User: The target is a DUF433 domain-containing protein from Bacteroidota.

Target sequence: MDIRDFISADKDTLSGQTVFKGTRVPVESMFDHLEAGIPLNEFLEDFPTVSKEQAIAVLEWANKTLNTKTLDAYYATVA

Starting antibody Fv, numbered sequentially along each chain: VH: QVQLVQSGAEVKKPGASVKVSCKAFGYIFTLFYIHWVRQAPGQGLEWVGWINIKYGETNYAQKFQGRVTMTRDTSISTAYMELSRLRSDDTAVYYCARGPSMTGQGSIWGQGTMVTVSS VL: DIQMTQSPSSVSASVGDRVTIACRASESIEDFLNWYQQRPGKAPQLLIYAASRLQSGVPSRFSGSGSGTDFTLTINSLQPEDFATYYCQQGLSLPVTFGGGTKLEIK

None of these antibodies has been made or tested; all structures and binding effects are predictions.

Light-chain Tyr49, in the framework, rests against target Pro48 and Thr49. What is your best estimate: does Tyr49→Arg, together with light-chain Gly91→Leu at a CDR-L3 position that grazes target Arg24, strengthen, weaken or preserve binding?

Expert: It weakens binding, by this estimate, so the starting design remains the parent. The mutant cannot be placed on the target with confidence. Losing an aromatic ring against proline could hurt, as could crowding a glycine site with leucine, but the two effects cannot be separated.

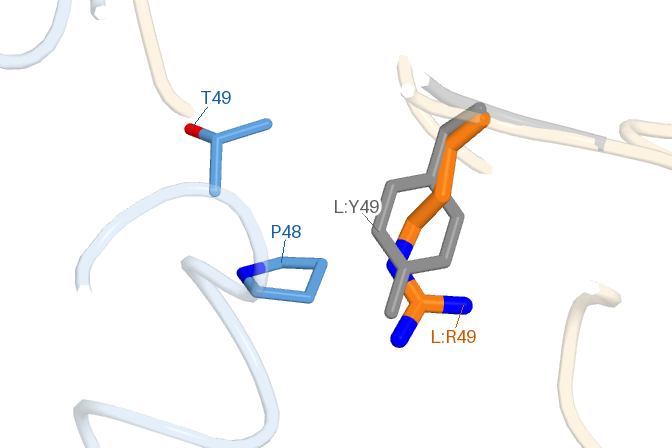
Light-chain Tyr49→Arg beside target Pro48 and Thr49, with the old side chain gray, the new one orange and target residues blue. Here and below, any dashes link polar atoms that lie close in one sampled model; the text counts only contacts that most of the models share.

User: Heavy-chain Phe32, in CDR-H1, lies against target Asp46 and Phe47. How does Phe32→Asp affect the thermodynamic favourability of binding?

Expert: It is predicted to fall sharply, and no reliable bound structure emerges. Aspartate removes an aromatic contact and would bring a negative charge near target Asp46, both plausible costs.

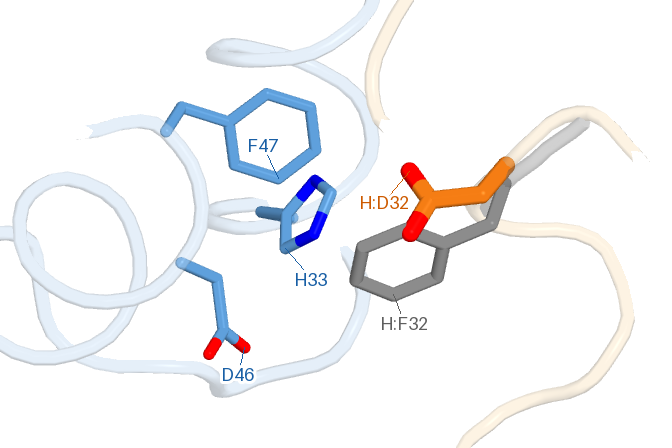
Heavy-chain Phe32→Asp, overlaid on the parent's pose, with target His33, Asp46 and Phe47.

User: Heavy-chain Arg98, in CDR-H3, forms a salt bridge with target Asp46. Is Arg98→Tyr worth pursuing for binding?

Expert: No, it is predicted to bind far worse. Its position on the target is uncertain, but a neutral tyrosine cannot replace the charge pairing, which probably contributes.

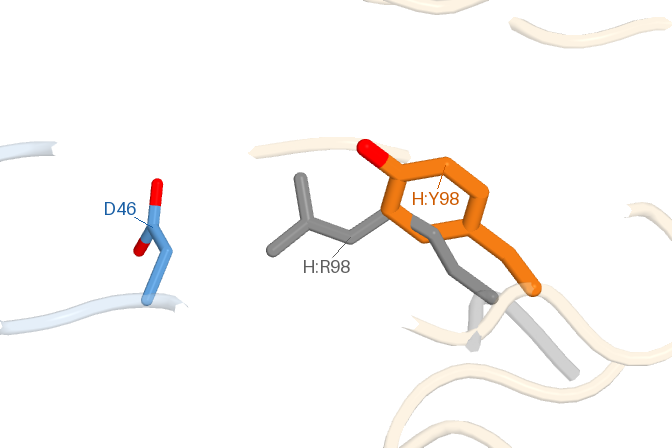
Heavy-chain Arg98→Tyr with target Asp46.

User: Light-chain Phe32, in CDR-L1, covers target Gly22, Thr23 and Arg24. Assess whether Phe32→His is likely to gain or lose affinity.

Expert: Likely neither; predicted affinity holds, and the parent stays. Histidine only skims target Gly22 and Thr23, so this parent seems to tolerate looser contact with that loop.

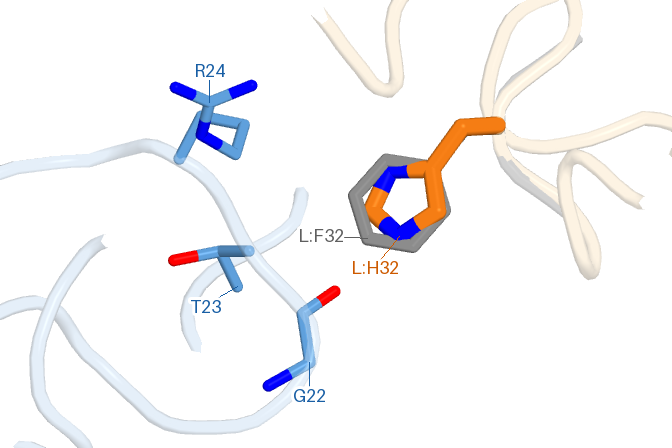
Light-chain Phe32→His with target Gly22, Thr23 and Arg24.

User: Back at heavy-chain Phe32, against target Asp46 and Phe47, is Phe32→Asn neutral for binding?

Expert: No, it is predicted to be highly detrimental, again without a dependable bound structure. Since uncharged asparagine also fares badly, repulsion alone cannot explain both mutants. The missing aromatic ring is the likelier shared cause.

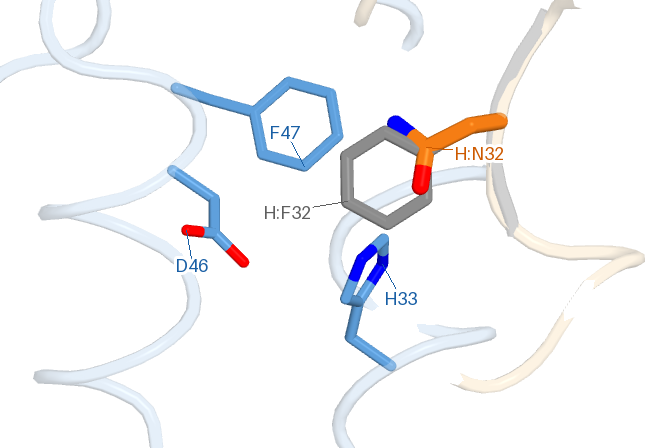
Heavy-chain Phe32→Asn with target His33, Asp46 and Phe47.

User: Heavy-chain Pro100, in CDR-H3, sits against target Phe47. Would you estimate that Pro100→Arg strengthens, weakens or preserves binding?

Expert: It preserves binding, by this estimate, and is not carried forward. Arginine contacts target Phe47 and Pro48 and hydrogen-bonds to the Asp46 backbone, while heavy-chain Met102 leaves target Arg24. The gains and the loss may cancel.

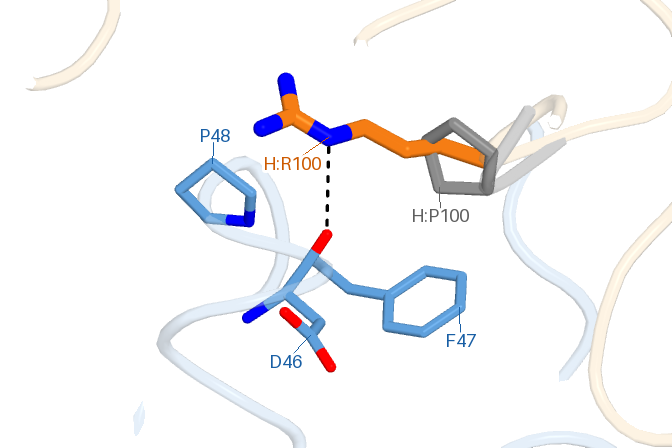
Heavy-chain Pro100→Arg with target Asp46, Phe47 and Pro48.

User: Heavy-chain Leu31, in CDR-H1, leans on Asp32 and His33 in a target helix. What does Leu31→Ala do to the favourability of binding?

Expert: It is essentially unaffected in the prediction, so leucine stays. The alanine backbone hydrogen-bonds to target Ser29, and heavy-chain Lys54 shifts its packing from target Asp32 to Glu28. These adjustments may make up for the smaller side chain.

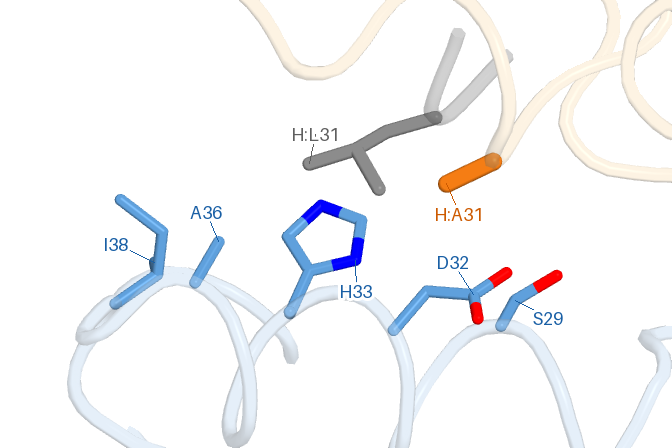
Heavy-chain Leu31→Ala with target Ser29, Asp32, His33, Ala36 and Ile38.

User: Light-chain Leu92, in CDR-L3, hydrogen-bonds through its backbone to target Arg24. Is the Leu92→Asp mutant worth pursuing?

Expert: Yes, it is predicted to bind better, and it becomes the parent. Aspartate keeps the backbone bond and adds salt bridges to target Lys11 and Arg24. Matching those positive charges apparently outweighs the lost contacts of heavy-chain Ser101 with target Val25 and heavy-chain Met102 with target Arg24.

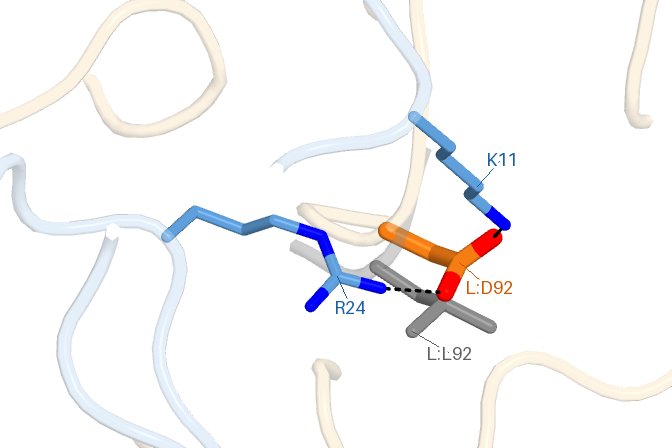
Light-chain Leu92→Asp with target Lys11 and Arg24.

User: In this parent, light-chain Phe32 still covers target Gly22, Thr23 and Arg24. Is Phe32→His likely to gain or lose affinity here?

Expert: It is expected to lose affinity. Histidine hydrogen-bonds to the target Gly22 backbone and some contacts form elsewhere, but light-chain Asp92 loses its salt bridge to target Arg24. The earlier parent has no such bridge to lose, which may explain why the same mutation is tolerated there.

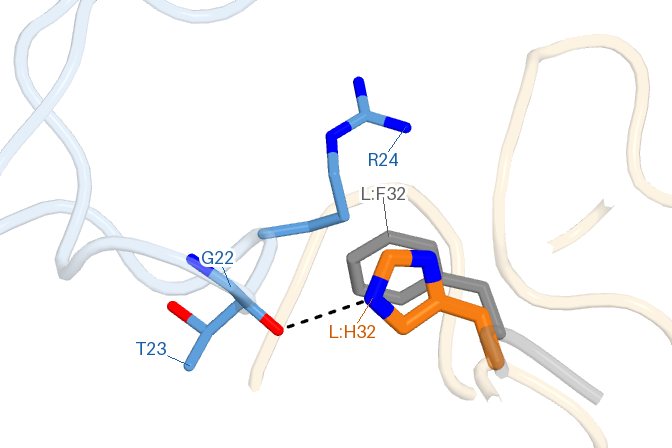
Light-chain Phe32→His beside target Gly22, Thr23 and Arg24.

User: Is heavy-chain Leu31→Ile, at the contact with target Asp32 and His33, a neutral change for binding?

Expert: No, the computed effect is strongly detrimental. Isoleucine touches the same two residues, yet target Asp46 loses both its packing with heavy-chain Phe32 and its salt bridge with heavy-chain Arg98. Branching closer to the backbone may shift CDR-H1 enough to disturb that neighbouring patch.

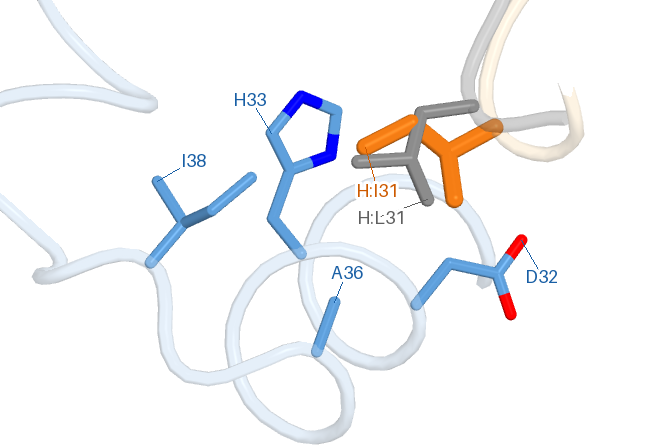
Heavy-chain Leu31→Ile with target Asp32, His33, Ala36 and Ile38.

User: Heavy-chain Ser101, in CDR-H3, packs against target Arg24, which light-chain Gly91 just brushes. What is your estimate for binding with Ser101→Ala and Gly91→Glu together?

Expert: Binding is preserved, by this estimate, and neither is kept. Alanine only grazes target Arg24 and Val25, and light-chain Leu94 loses a backbone hydrogen bond to target Asp12. Glutamate brushes Arg24 without forming a salt bridge, suggesting that an opposite charge also needs suitable geometry to help.

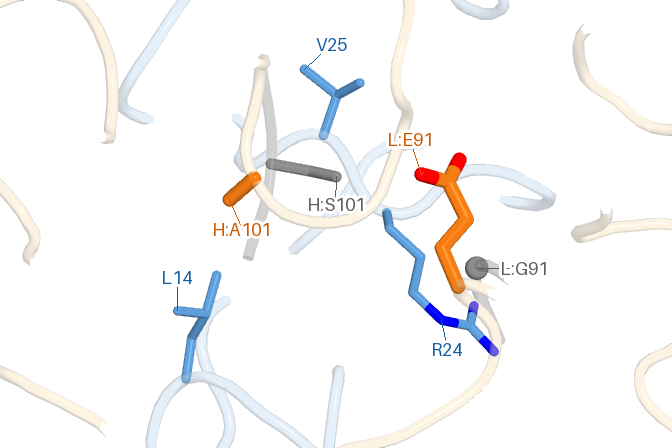
Heavy-chain Ser101→Ala and light-chain Gly91→Glu with target Leu14, Arg24 and Val25.

User: Heavy-chain Tyr55, in CDR-H2, packs against and hydrogen-bonds to target Glu28. Light-chain Leu94, in CDR-L3, meets target Asp12 through packing and a backbone hydrogen bond. How do Tyr55→Ser and Leu94→Lys together affect the favourability of binding?

Expert: It is predicted to stay about level, so the parent is unchanged. Serine makes no lasting target contact, while residue 94 now hydrogen-bonds to target Ser15 and, backbone to backbone, to Thr13. Several other contacts rearrange, and light-chain Asp92 loses its bridge to target Lys11. One mutation could be masking the cost of the other.

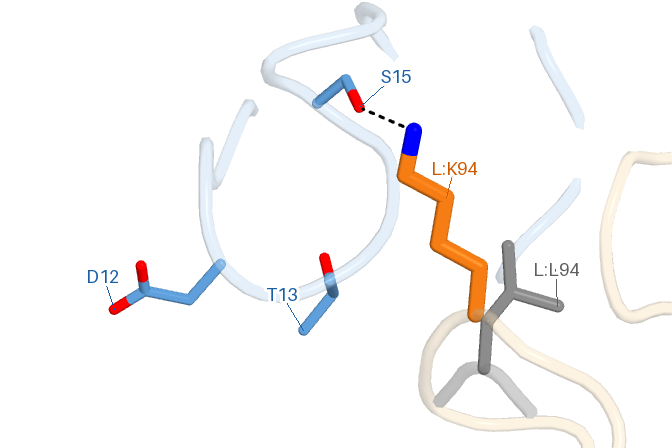
Light-chain Leu94→Lys with target Asp12, Thr13 and Ser15.

User: Light-chain Glu30, in CDR-L1, has no consistent contact with the target. Is Glu30→Asp worth pursuing?

Expert: Not for binding, which is predicted to be unchanged. Aspartate also stays clear of the target and carries the same charge, so the interface probably sees little difference.

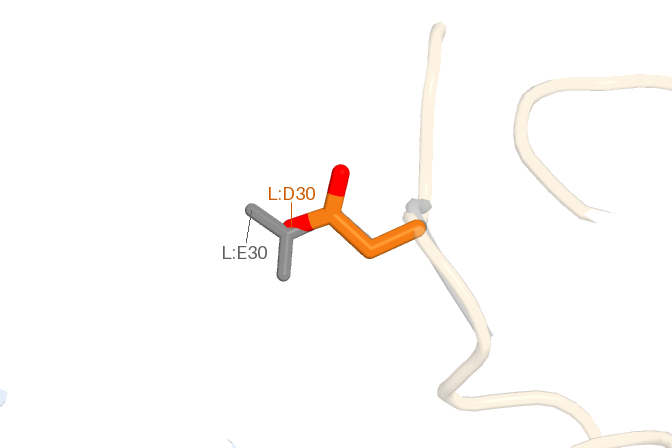
Light-chain Glu30→Asp, with no target residue close enough to show.

User: Assess whether light-chain Phe32→Gln, replacing the ring over target Gly22, Thr23 and Arg24, is likely to gain or lose affinity.

Expert: A loss is predicted. Like histidine, glutamine hydrogen-bonds to the target Gly22 backbone, and amid other shifts the bridge from light-chain Asp92 to target Arg24 disappears. Seeing this with both polar replacements suggests that phenylalanine helps hold the arginine in place for that bridge.

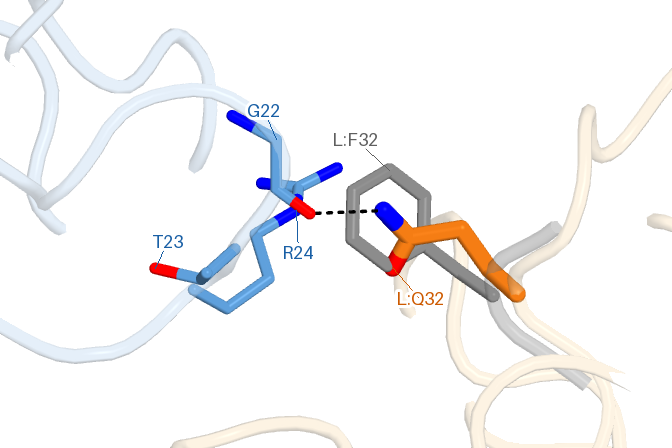
Light-chain Phe32→Gln with target Gly22, Thr23 and Arg24.

User: Heavy-chain Leu31 contacts target Asp32 and His33, while light-chain Ser93, in CDR-L3, lightly touches target Lys11 and Asp12. Is Leu31→Arg with Ser93→Tyr neutral for binding?

Expert: No, the pair is predicted to be very damaging. The modelled complex is too uncertain for its contacts to explain why. Either larger side chain might crowd the interface, and neither can be blamed alone.

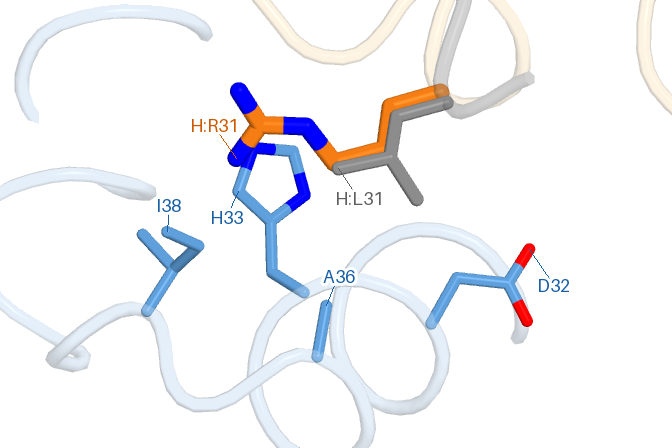
Heavy-chain Leu31→Arg with target Asp32, His33, Ala36 and Ile38.

User: At that same contact with target Asp32 and His33, would heavy-chain Leu31→Tyr strengthen, weaken or preserve binding?

Expert: It weakens binding, by this estimate. Tyrosine keeps both contacts, reaches target Ala36 and hydrogen-bonds to the Asp32 backbone. Despite further gains elsewhere, heavy-chain Ile28, heavy-chain Lys54 and light-chain Phe32 lose their packing against target Ile38, Asp32 and Arg24, respectively. The bulky ring may fit only at the expense of other contacts.

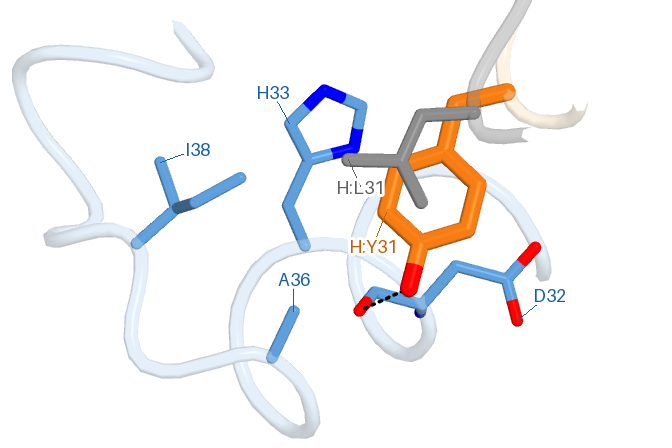
Heavy-chain Leu31→Tyr with target Asp32, His33, Ala36 and Ile38.

User: Heavy-chain Ile53, in CDR-H2, makes no stable target contact. How does Ile53→Pro affect the thermodynamic favourability of binding?

Expert: It goes up in the prediction, and this mutant becomes the parent. The contacts do not explain it: proline does not engage the target either, and heavy-chain Ile28 loses contact with target Ile38. Proline might steady the loop carrying heavy-chain Lys54 and Tyr55, but that is conjecture.

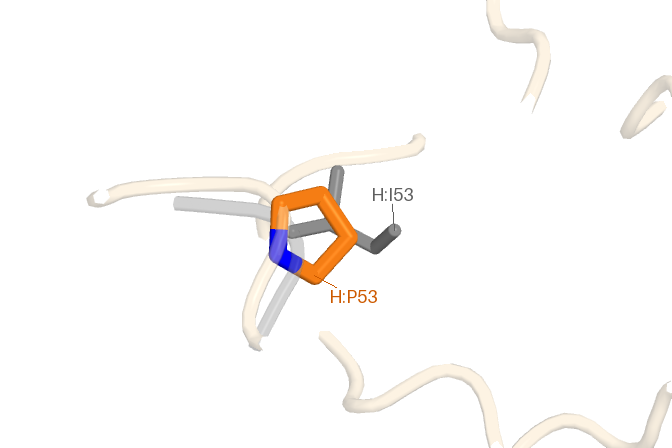
Heavy-chain Ile53→Pro, with no target residue near enough to draw.

User: Neither heavy-chain Asn59, in CDR-H2, nor heavy-chain Gln105, in CDR-H3, touches the target consistently. Is Asn59→Gln with Gln105→Pro worth pursuing?

Expert: Yes, the mutant is predicted to bind better, and both mutations are kept. Neither new residue holds a target contact, though heavy-chain Thr103 gains packing against target Arg24. An indirect effect on loop shape is plausible, but the credit cannot be assigned to either mutation.

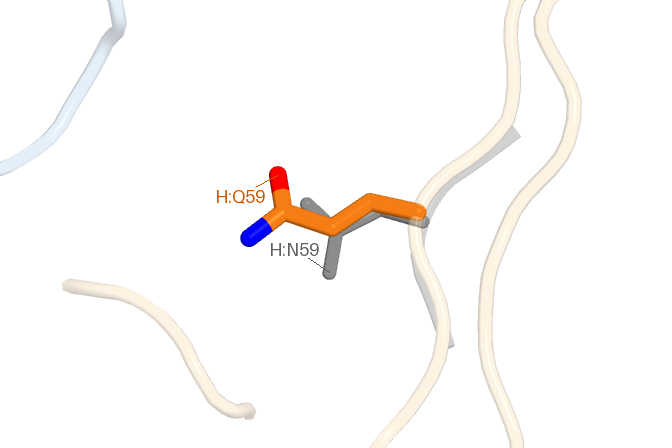
Heavy-chain Asn59→Gln, with no target residue close enough to appear.

User: Which design is best overall?

Expert: The one combining light-chain Leu92→Asp with heavy-chain Ile53→Pro, Asn59→Gln and Gln105→Pro. It is predicted to bind far better than the starting design, and its interface is modelled with confidence.

Its sequence: VH: QVQLVQSGAEVKKPGASVKVSCKAFGYIFTLFYIHWVRQAPGQGLEWVGWINPKYGETQYAQKFQGRVTMTRDTSISTAYMELSRLRSDDTAVYYCARGPSMTGPGSIWGQGTMVTVSS VL: DIQMTQSPSSVSASVGDRVTIACRASESIEDFLNWYQQRPGKAPQLLIYAASRLQSGVPSRFSGSGSGTDFTLTINSLQPEDFATYYCQQGDSLPVTFGGGTKLEIK

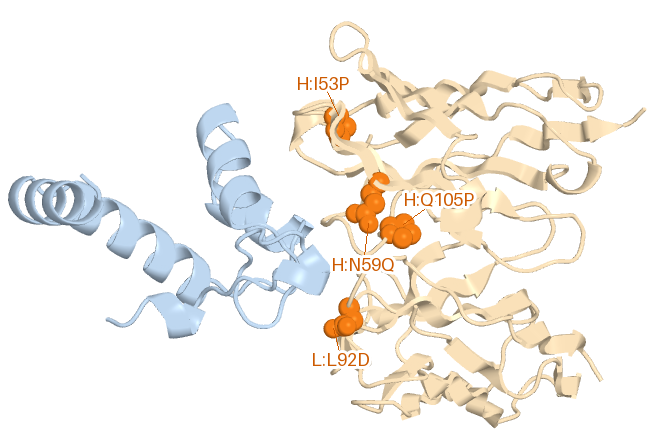
The whole final complex, with the target pale blue, the antibody pale orange and side chains that differ from the start as orange spheres.

User: What does this target want from a binder?

Expert: Around target Arg24, the predictions favour aspartate at light-chain 92 for a salt bridge, supported by phenylalanine at light-chain 32. Heavy-chain Ser101 and Thr103 pack against the same arginine.

Along target Asp46 to Thr49, they favour ring-shaped side chains, most clearly the aromatic heavy-chain Phe32. Light-chain Tyr49 also packs here, though its contribution is not isolated, as does heavy-chain Pro100, which can give way to arginine. Heavy-chain 98 strongly prefers arginine to tyrosine, although its salt bridge to target Asp46 is not among the final model's contacts.

On the target helix, heavy-chain Lys54 pairs with acidic Glu28 and Asp32, and heavy-chain Tyr55 hydrogen-bonds to Glu28. Leucine suits heavy-chain 31, with alanine tolerated in the starting design. Away from direct contact, the predictions favour heavy-chain Pro53 and the pair Gln59 and Pro105.

They argue against small polar residues at heavy-chain 32, isoleucine or tyrosine at heavy-chain 31, and histidine or glutamine at light-chain 32 once light-chain Asp92 is present. In these models, an added hydrogen bond is a poor trade when it comes with the loss of the salt bridge to target Arg24.